Mutating a minibinder against an ArsR family regulator

The target, an ArsR family transcriptional regulator from Verrucomicrobiota (possibly one domain of it): MIRCTGKLSGICRPGRPRRITLPAWRSARAVDNPSQLFKAFADTTRLRILNLLAQRDHCVCEFQGILRLPQPTISRHLAYLRRSGLVQEARYGKWIMYSLAEPRNEVHAALLHCVRGCFPKIDFLQRDIERDKKTKPILCR

The starting 78-residue binder: GILDRLRDGRMSREEFLRINGEEFAGNPEYRALAEEYERIQDRYIEEEDPARIRRLERRDAVVNERMAEIQEEIFRAQ

Folding the sequences together gives this model.
Amino acid sequence: MIRCTGKLSGICRPGRPRRITLPAWRSARAVDNPSQLFKAFADTTRLRILNLLAQRDHCVCEFQGILRLPQPTISRHLAYLRRSGLVQEARYGKWIMYSLAEPRNEVHAALLHCVRGCFPKIDFLQRDIERDKKTKPILCR
Amino acid sequence: GILDRLRDGRMSREEFLRINGEEFAGNPEYRALAEEYERIQDRYIEEEDPARIRRLERRDAVVNERMAEIQEEIFRAQ
Repeated sequence: MIRCTGKLSGICRPGRPRRITLPAWRSARAVDNPSQLFKAFADTTRLRILNLLAQRDHCVCEFQGILRLPQPTISRHLAYLRRSGLVQEARYGKWIMYSLAEPRNEVHAALLHCVRGCFPKIDFLQRDIERDKKTKPILCR
Repeated sequence: GILDRLRDGRMSREEFLRINGEEFAGNPEYRALAEEYERIQDRYIEEEDPARIRRLERRDAVVNERMAEIQEEIFRAQ
């Protein structure tokens, strides 16, 4: 059901689909500062998370199964990545799905390009991708 | 539920996200919960005390459950 703003005819143009992003009221992101952006990448678990998100969106339970790490540990890294501006989330009822955020600047975009093109070639990150391929996704396309 | 509709193709992911952004942003209770959720996530990043972490986890679960209930209520009314 679609509600119209400013229209009375009962025929409305729906709003365009939009990616979920962090609210504008949130503070500045690490992606706006190259030093902070590199610090966000400087953790093995966060590299593993970013690598999997480059393949597809994931929920916390999928990360737990693939990375073999406790859910609180994964949740804290996801919170850090969200605050940094590298990751975004969408809430589907009780499920929270995570995706890579759209790049905000050229350094951010270049690092995402590296994640997509270079990370799969690193042995321990490739092993995570292989494990991911054996996981039935919570959401299908 | 919501997840079933998405899995069955009865609702696109983009349509869900549009409704979610439009309807929930205007819900004062959901907005207050979302703000609390963000404060909890920020505290998780830096908290080291196990007792405080457990309290954050309990509060996080309550906030997430209520936000999920509001989403289901709004989608049932669609």

The site spanned a target helix carrying Arg76, Ala79 and Arg83, strands running from Glu89 to Tyr98, and nearby loops. The binder's third helix lay against the target helix, while its other helices gathered around target Arg91 to Trp95. All structures and binding effects here were computed, and none was measured. Each step was compared with the parent sequence, meaning the best design up to that point.

1. Mutating isoleucine 45 to tryptophan, in the third helix, made the modelled interaction weaker. Ile45 had rested against target Ala79, Tyr80 and Arg83. The indole may have been too bulky there, though the variant could not be placed reliably. It was dropped.

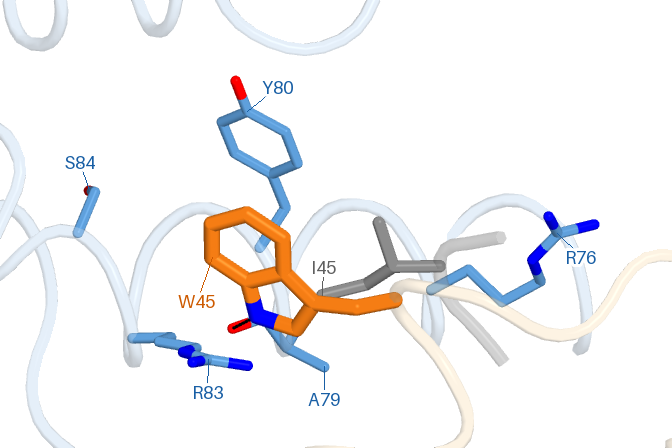
Isoleucine 45 to tryptophan near target Ala79, Tyr80 and Arg83, with the old side chain gray, the new one orange and target residues blue. Throughout, dashed lines are the polar contacts of just the one model drawn; the description keeps to bonds found in a majority of the models.

2. Isoleucine 2 to arginine and leucine 3 to aspartate, together in the first helix, lowered computed binding. Ile2 had touched target Tyr92, and Leu3 target Trp95 and Leu139. Charges probably suited this hydrophobic patch poorly, but no trustworthy pose emerged and neither mutation was tested alone. Both were discarded.

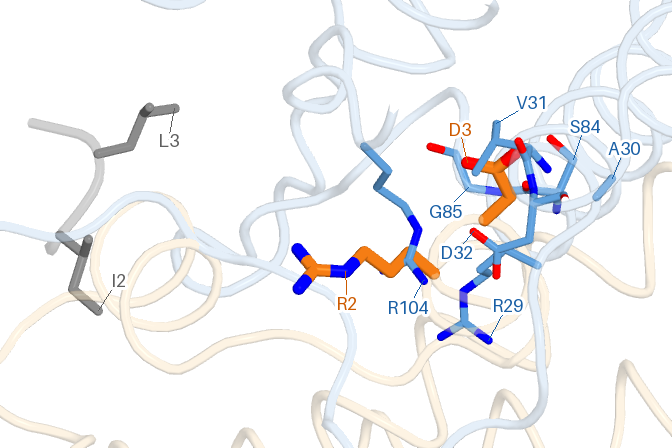
Isoleucine 2 to arginine and leucine 3 to aspartate, overlaid on the earlier pose, with target Arg29 to Asp32, Ser84 and Arg104.

3. With asparagine 20 to leucine, in the second helix, the binder was predicted to bind more weakly. Asn20 had only grazed target Ile20 and Arg91, and the variant's placement was uncertain, so the contacts offered no explanation. The asparagine stayed.

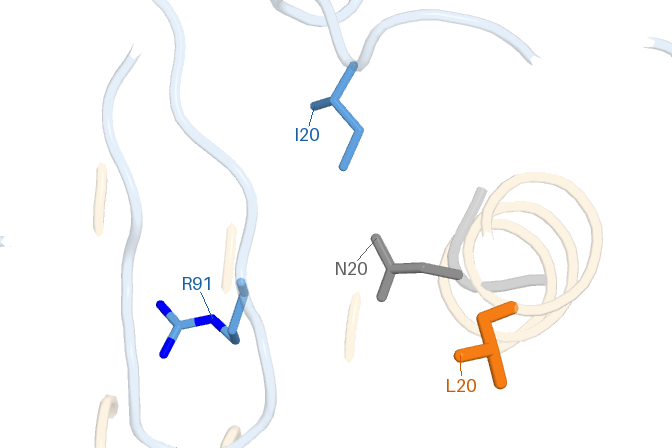
Asparagine 20 to leucine, overlaid on the earlier pose, beside target Ile20 and Arg91.

4. Glutamate 46 to aspartate left computed binding about the same. The pose moved, but the shorter acid on the third helix still formed a salt bridge with target Arg83, suggesting that either length would serve. The parent sequence stood.

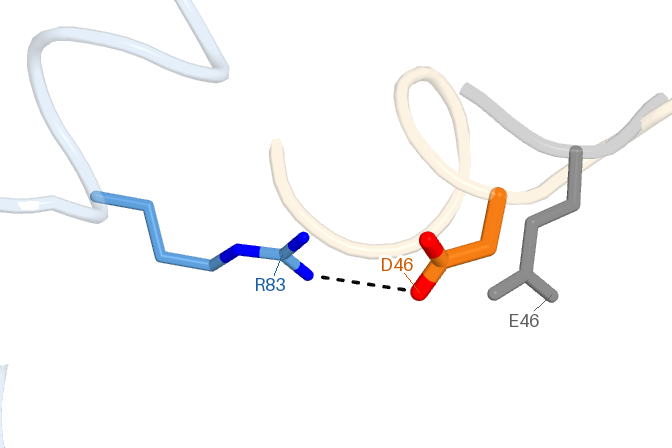
Glutamate 46 to aspartate beside target Arg83.

5. After glutamate 57 to tyrosine, in the fourth helix, the modelled interface improved greatly. The glutamate had merely brushed target Pro72, whereas the tyrosine lay against target Gln71, Pro72 and Ser75 and hydrogen-bonded to that glutamine. A ring with a polar tip probably suited this partly polar surface. The pose also shifted, bringing binder Tyr44 onto target Ser75 and Ala79 and giving binder Glu47 a backbone hydrogen bond to target Arg76. This became the parent sequence.

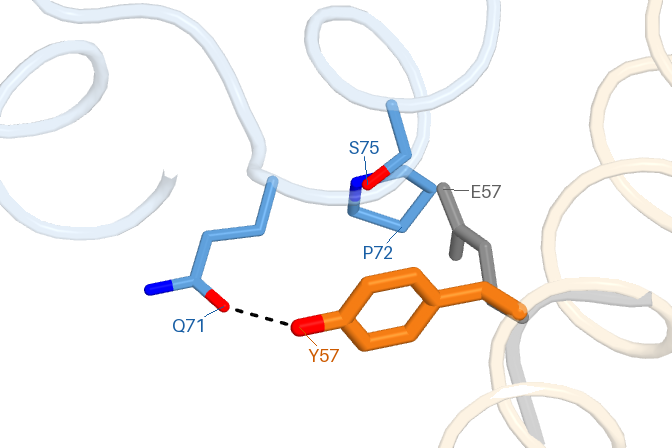
Glutamate 57 to tyrosine, with the old binder overlaid on the new pose, beside target Gln71, Pro72 and Ser75.

6. Leucine 17 to asparagine plus glutamine 71 to methionine made the modelled interaction stronger. In the second helix, Leu17 had no stable partner in the parent sequence, while Asn17 hydrogen-bonded to the backbone of target Arg18. In the fourth, Met71 gave up the glutamine's hydrogen bonds to the backbone of target Arg91 and Gly93 but nestled against both residues. Either mutation could have been responsible, and both were carried forward.

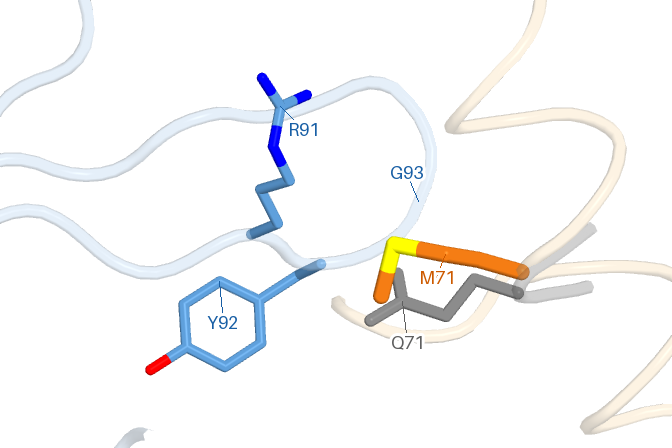
Glutamine 71 to methionine beside target Arg91, Tyr92 and Gly93.

7. Aspartate 60 to glutamine, in the fourth helix, made no real difference to predicted binding. Gln60 hydrogen-bonded to target Ser75, where the aspartate had lacked a lasting contact. The bond may only have replaced one to water, and the mutation was not kept.

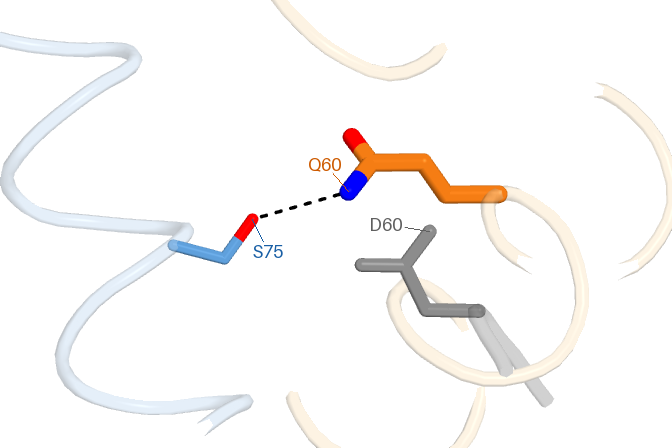
Aspartate 60 to glutamine beside target Ser75.

8. With aspartate 42 to threonine, in the third helix, computed binding held level. Asp42 had formed a salt bridge with target Arg83, which the threonine hardly reached. That pairing seemed dispensable, although a new contact between binder Leu6 and target Ile11 may have compensated. Asp42 remained.

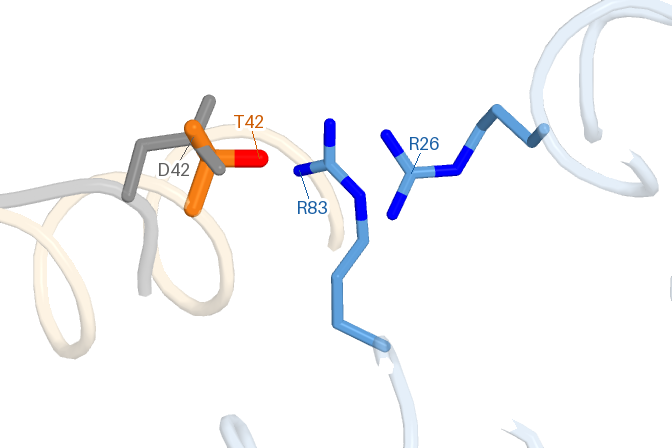
Aspartate 42 to threonine near target Arg26 and Arg83.

9. When phenylalanine 16 to methionine was paired with asparagine 64 to glutamine, the modelled interface deteriorated sharply. Position 16, in the second helix, left target Tyr92 for Ile20. Position 64, in the fourth, traded its hydrogen bond to target Arg91 for contact with Ile96. As the pose shifted, binder Ile2 and Leu3 also came off target Tyr92, and Leu3 off Trp95. Disrupting this aromatic cluster was a plausible cause, but the mutations could not be separated. Neither was kept.

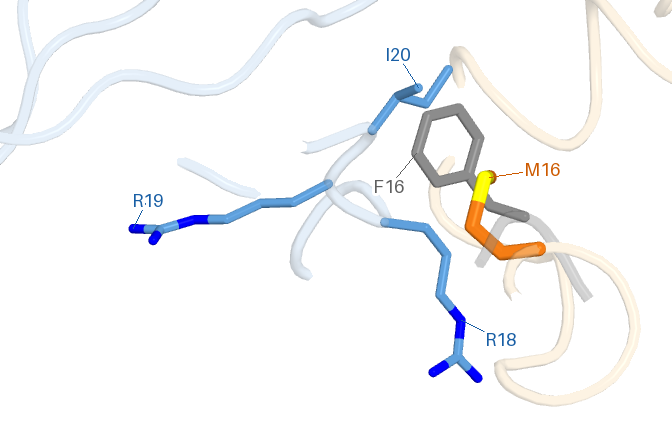
Phenylalanine 16 to methionine, with the old binder overlaid on the new pose, near target Arg18, Arg19 and Ile20.

10. A variant combining arginine 7 to leucine with tyrosine 44 to leucine was predicted to bind more weakly. Leu7 touched target Pro14 and Leu139 but lost the arginine's hydrogen bond to the Leu139 backbone. Leu44 kept the backbone hydrogen bond to target Arg76, yet no longer covered Ser75, Arg76 and Ala79 as the broad ring had. Either loss might have mattered, and the pair was set aside.

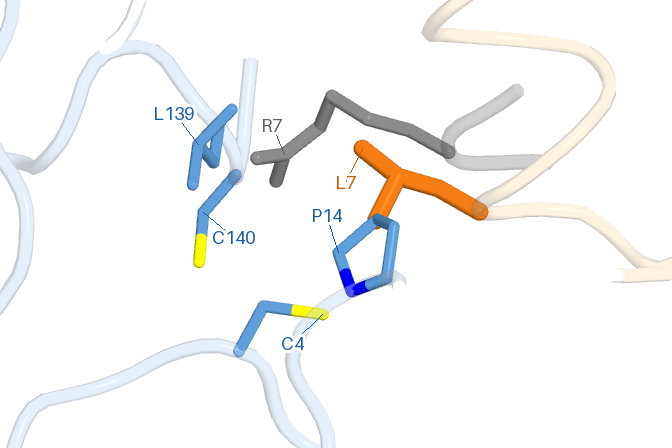
Arginine 7 to leucine near target Cys4, Pro14, Leu139 and Cys140.

11. Computed binding went up with phenylalanine 24 to leucine, in the second helix. Neither side chain made a persistent target contact, so the effect was presumably indirect, perhaps through the binder's own packing. Elsewhere, binder Met71 gained contact with target Tyr92, while binder Arg54 left target Pro72. Leu24 joined the parent sequence.

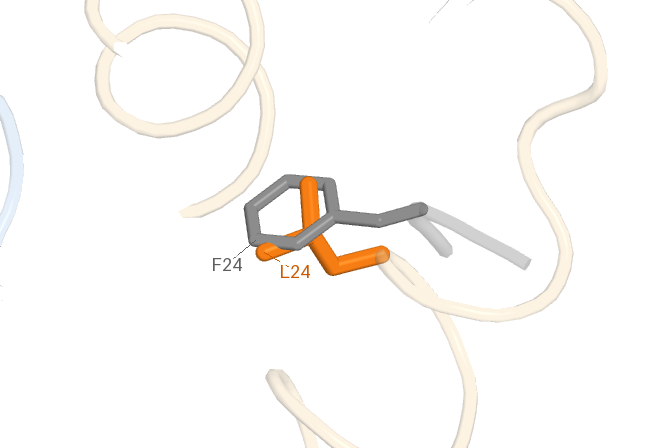
Phenylalanine 24 to leucine, with no target residue close enough to draw.

12. Arginine 13 to methionine with tyrosine 30 to phenylalanine left the modelled interaction essentially unchanged. Both original residues had only skimmed the target. Met13 settled on target Gly15 and Phe30 on target Ile20, while binder Met71 lost target Tyr92. Gains and losses may have cancelled, and the parent sequence was retained.

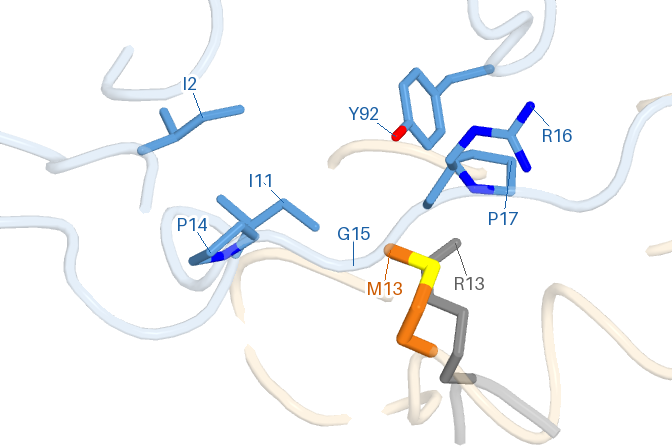
Arginine 13 to methionine near target Gly15, Arg16, Pro17 and Tyr92.

13. Tyrosine 37 to phenylalanine together with alanine 68 to leucine sent computed binding far down. Lacking the hydroxyl, Phe37 lost the hydrogen bond to target Glu89 and made only glancing contacts. Leu68 still met target Gly93 and Lys94, but its bulk may have crowded that turn. In the shifted pose, binder Leu6 and Met71 left target Tyr92, and binder Glu38 approached the like charge of target Glu89. The blame could not be divided, and both mutations were dropped.

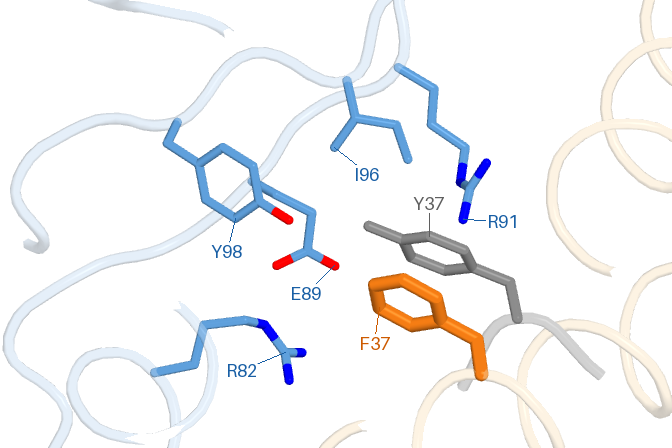
Tyrosine 37 to phenylalanine among target Arg82, Glu89, Arg91, Ile96 and Tyr98.

14. Leucine 6 to tyrosine, in the first helix, weakened the modelled interaction. Leu6 had leaned on target Tyr92, whereas the tyrosine found no steady partner. The binder moved, taking its Leu3 and Phe16 off Tyr92 too, and new contacts with target Leu22, Trp25 and Arg26 apparently did not compensate. The ring was probably too large for the cluster, and Leu6 stayed.

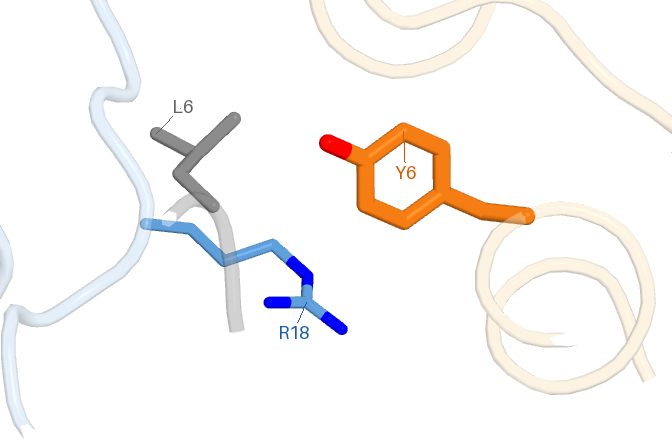
Leucine 6 to tyrosine, with the old binder overlaid on the new pose, near target Arg18.

15. Predicted binding was about the same after glutamate 47 to aspartate, in the loop following the third helix. Despite a shift in pose, the backbone hydrogen bond to target Arg76 survived, so side-chain length seemed unimportant. The mutation was not adopted.

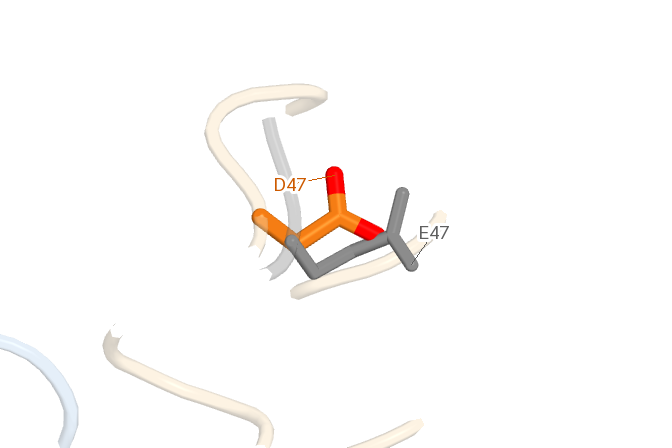
Glutamate 47 to aspartate, with no target residue near enough to show.

16. Alanine 68 to serine, tried alone, left the modelled interface about as good as before. The alanine had sat against target Gly93 and Lys94. In a shifted pose, the serine kept the Lys94 contact and hydrogen-bonded to its backbone, but no longer rested on Gly93. This looked like an even trade, and Ala68 remained.

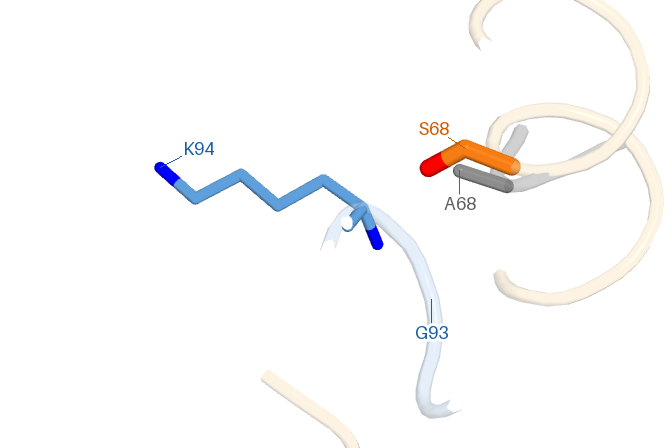
Alanine 68 to serine beside target Gly93 and Lys94.

The best design came from step 11 and carried Asn17, Leu24, Tyr57 and Met71. It had a confidently modelled interface and was predicted to bind far more tightly than the start.

Its sequence: GILDRLRDGRMSREEFNRINGEELAGNPEYRALAEEYERIQDRYIEEEDPARIRRLYRRDAVVNERMAEIMEEIFRAQ

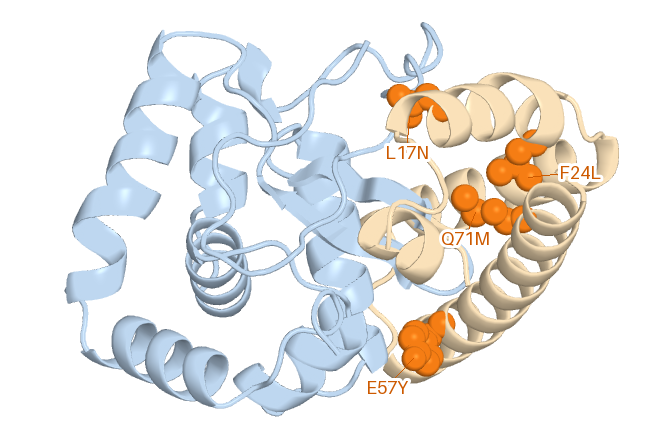
The final complex, with the target pale blue, the binder pale orange and the side chains that differ from the start as orange spheres.

Along the target helix, the predictions favored a tyrosine at binder position 57, covering target Gln71, Pro72 and Ser75. Beside it, they favored an isoleucine over tryptophan at 45 and, less certainly, an aromatic ring at 44. Around target Tyr92 and Trp95, they favored the hydrophobic cluster of binder Leu3, Leu6 and Phe16, with Met71 alongside.

The better-predicted designs also kept hydrogen bonds from binder Tyr37 to target Glu89 and from binder Asn64 to target Arg91, though neither was tested alone. A small side chain, alanine or serine, suited position 68 at the target's Gly93 turn. Away from the contacts, leucine was preferred to phenylalanine at 24, while the polar swaps at 42, 46, 47 and 60 mattered little. The predictions argued against extra bulk at 6 or 45, leucine at 20, charging positions 2 and 3 together, and mutations that pulled the binder off target Tyr92.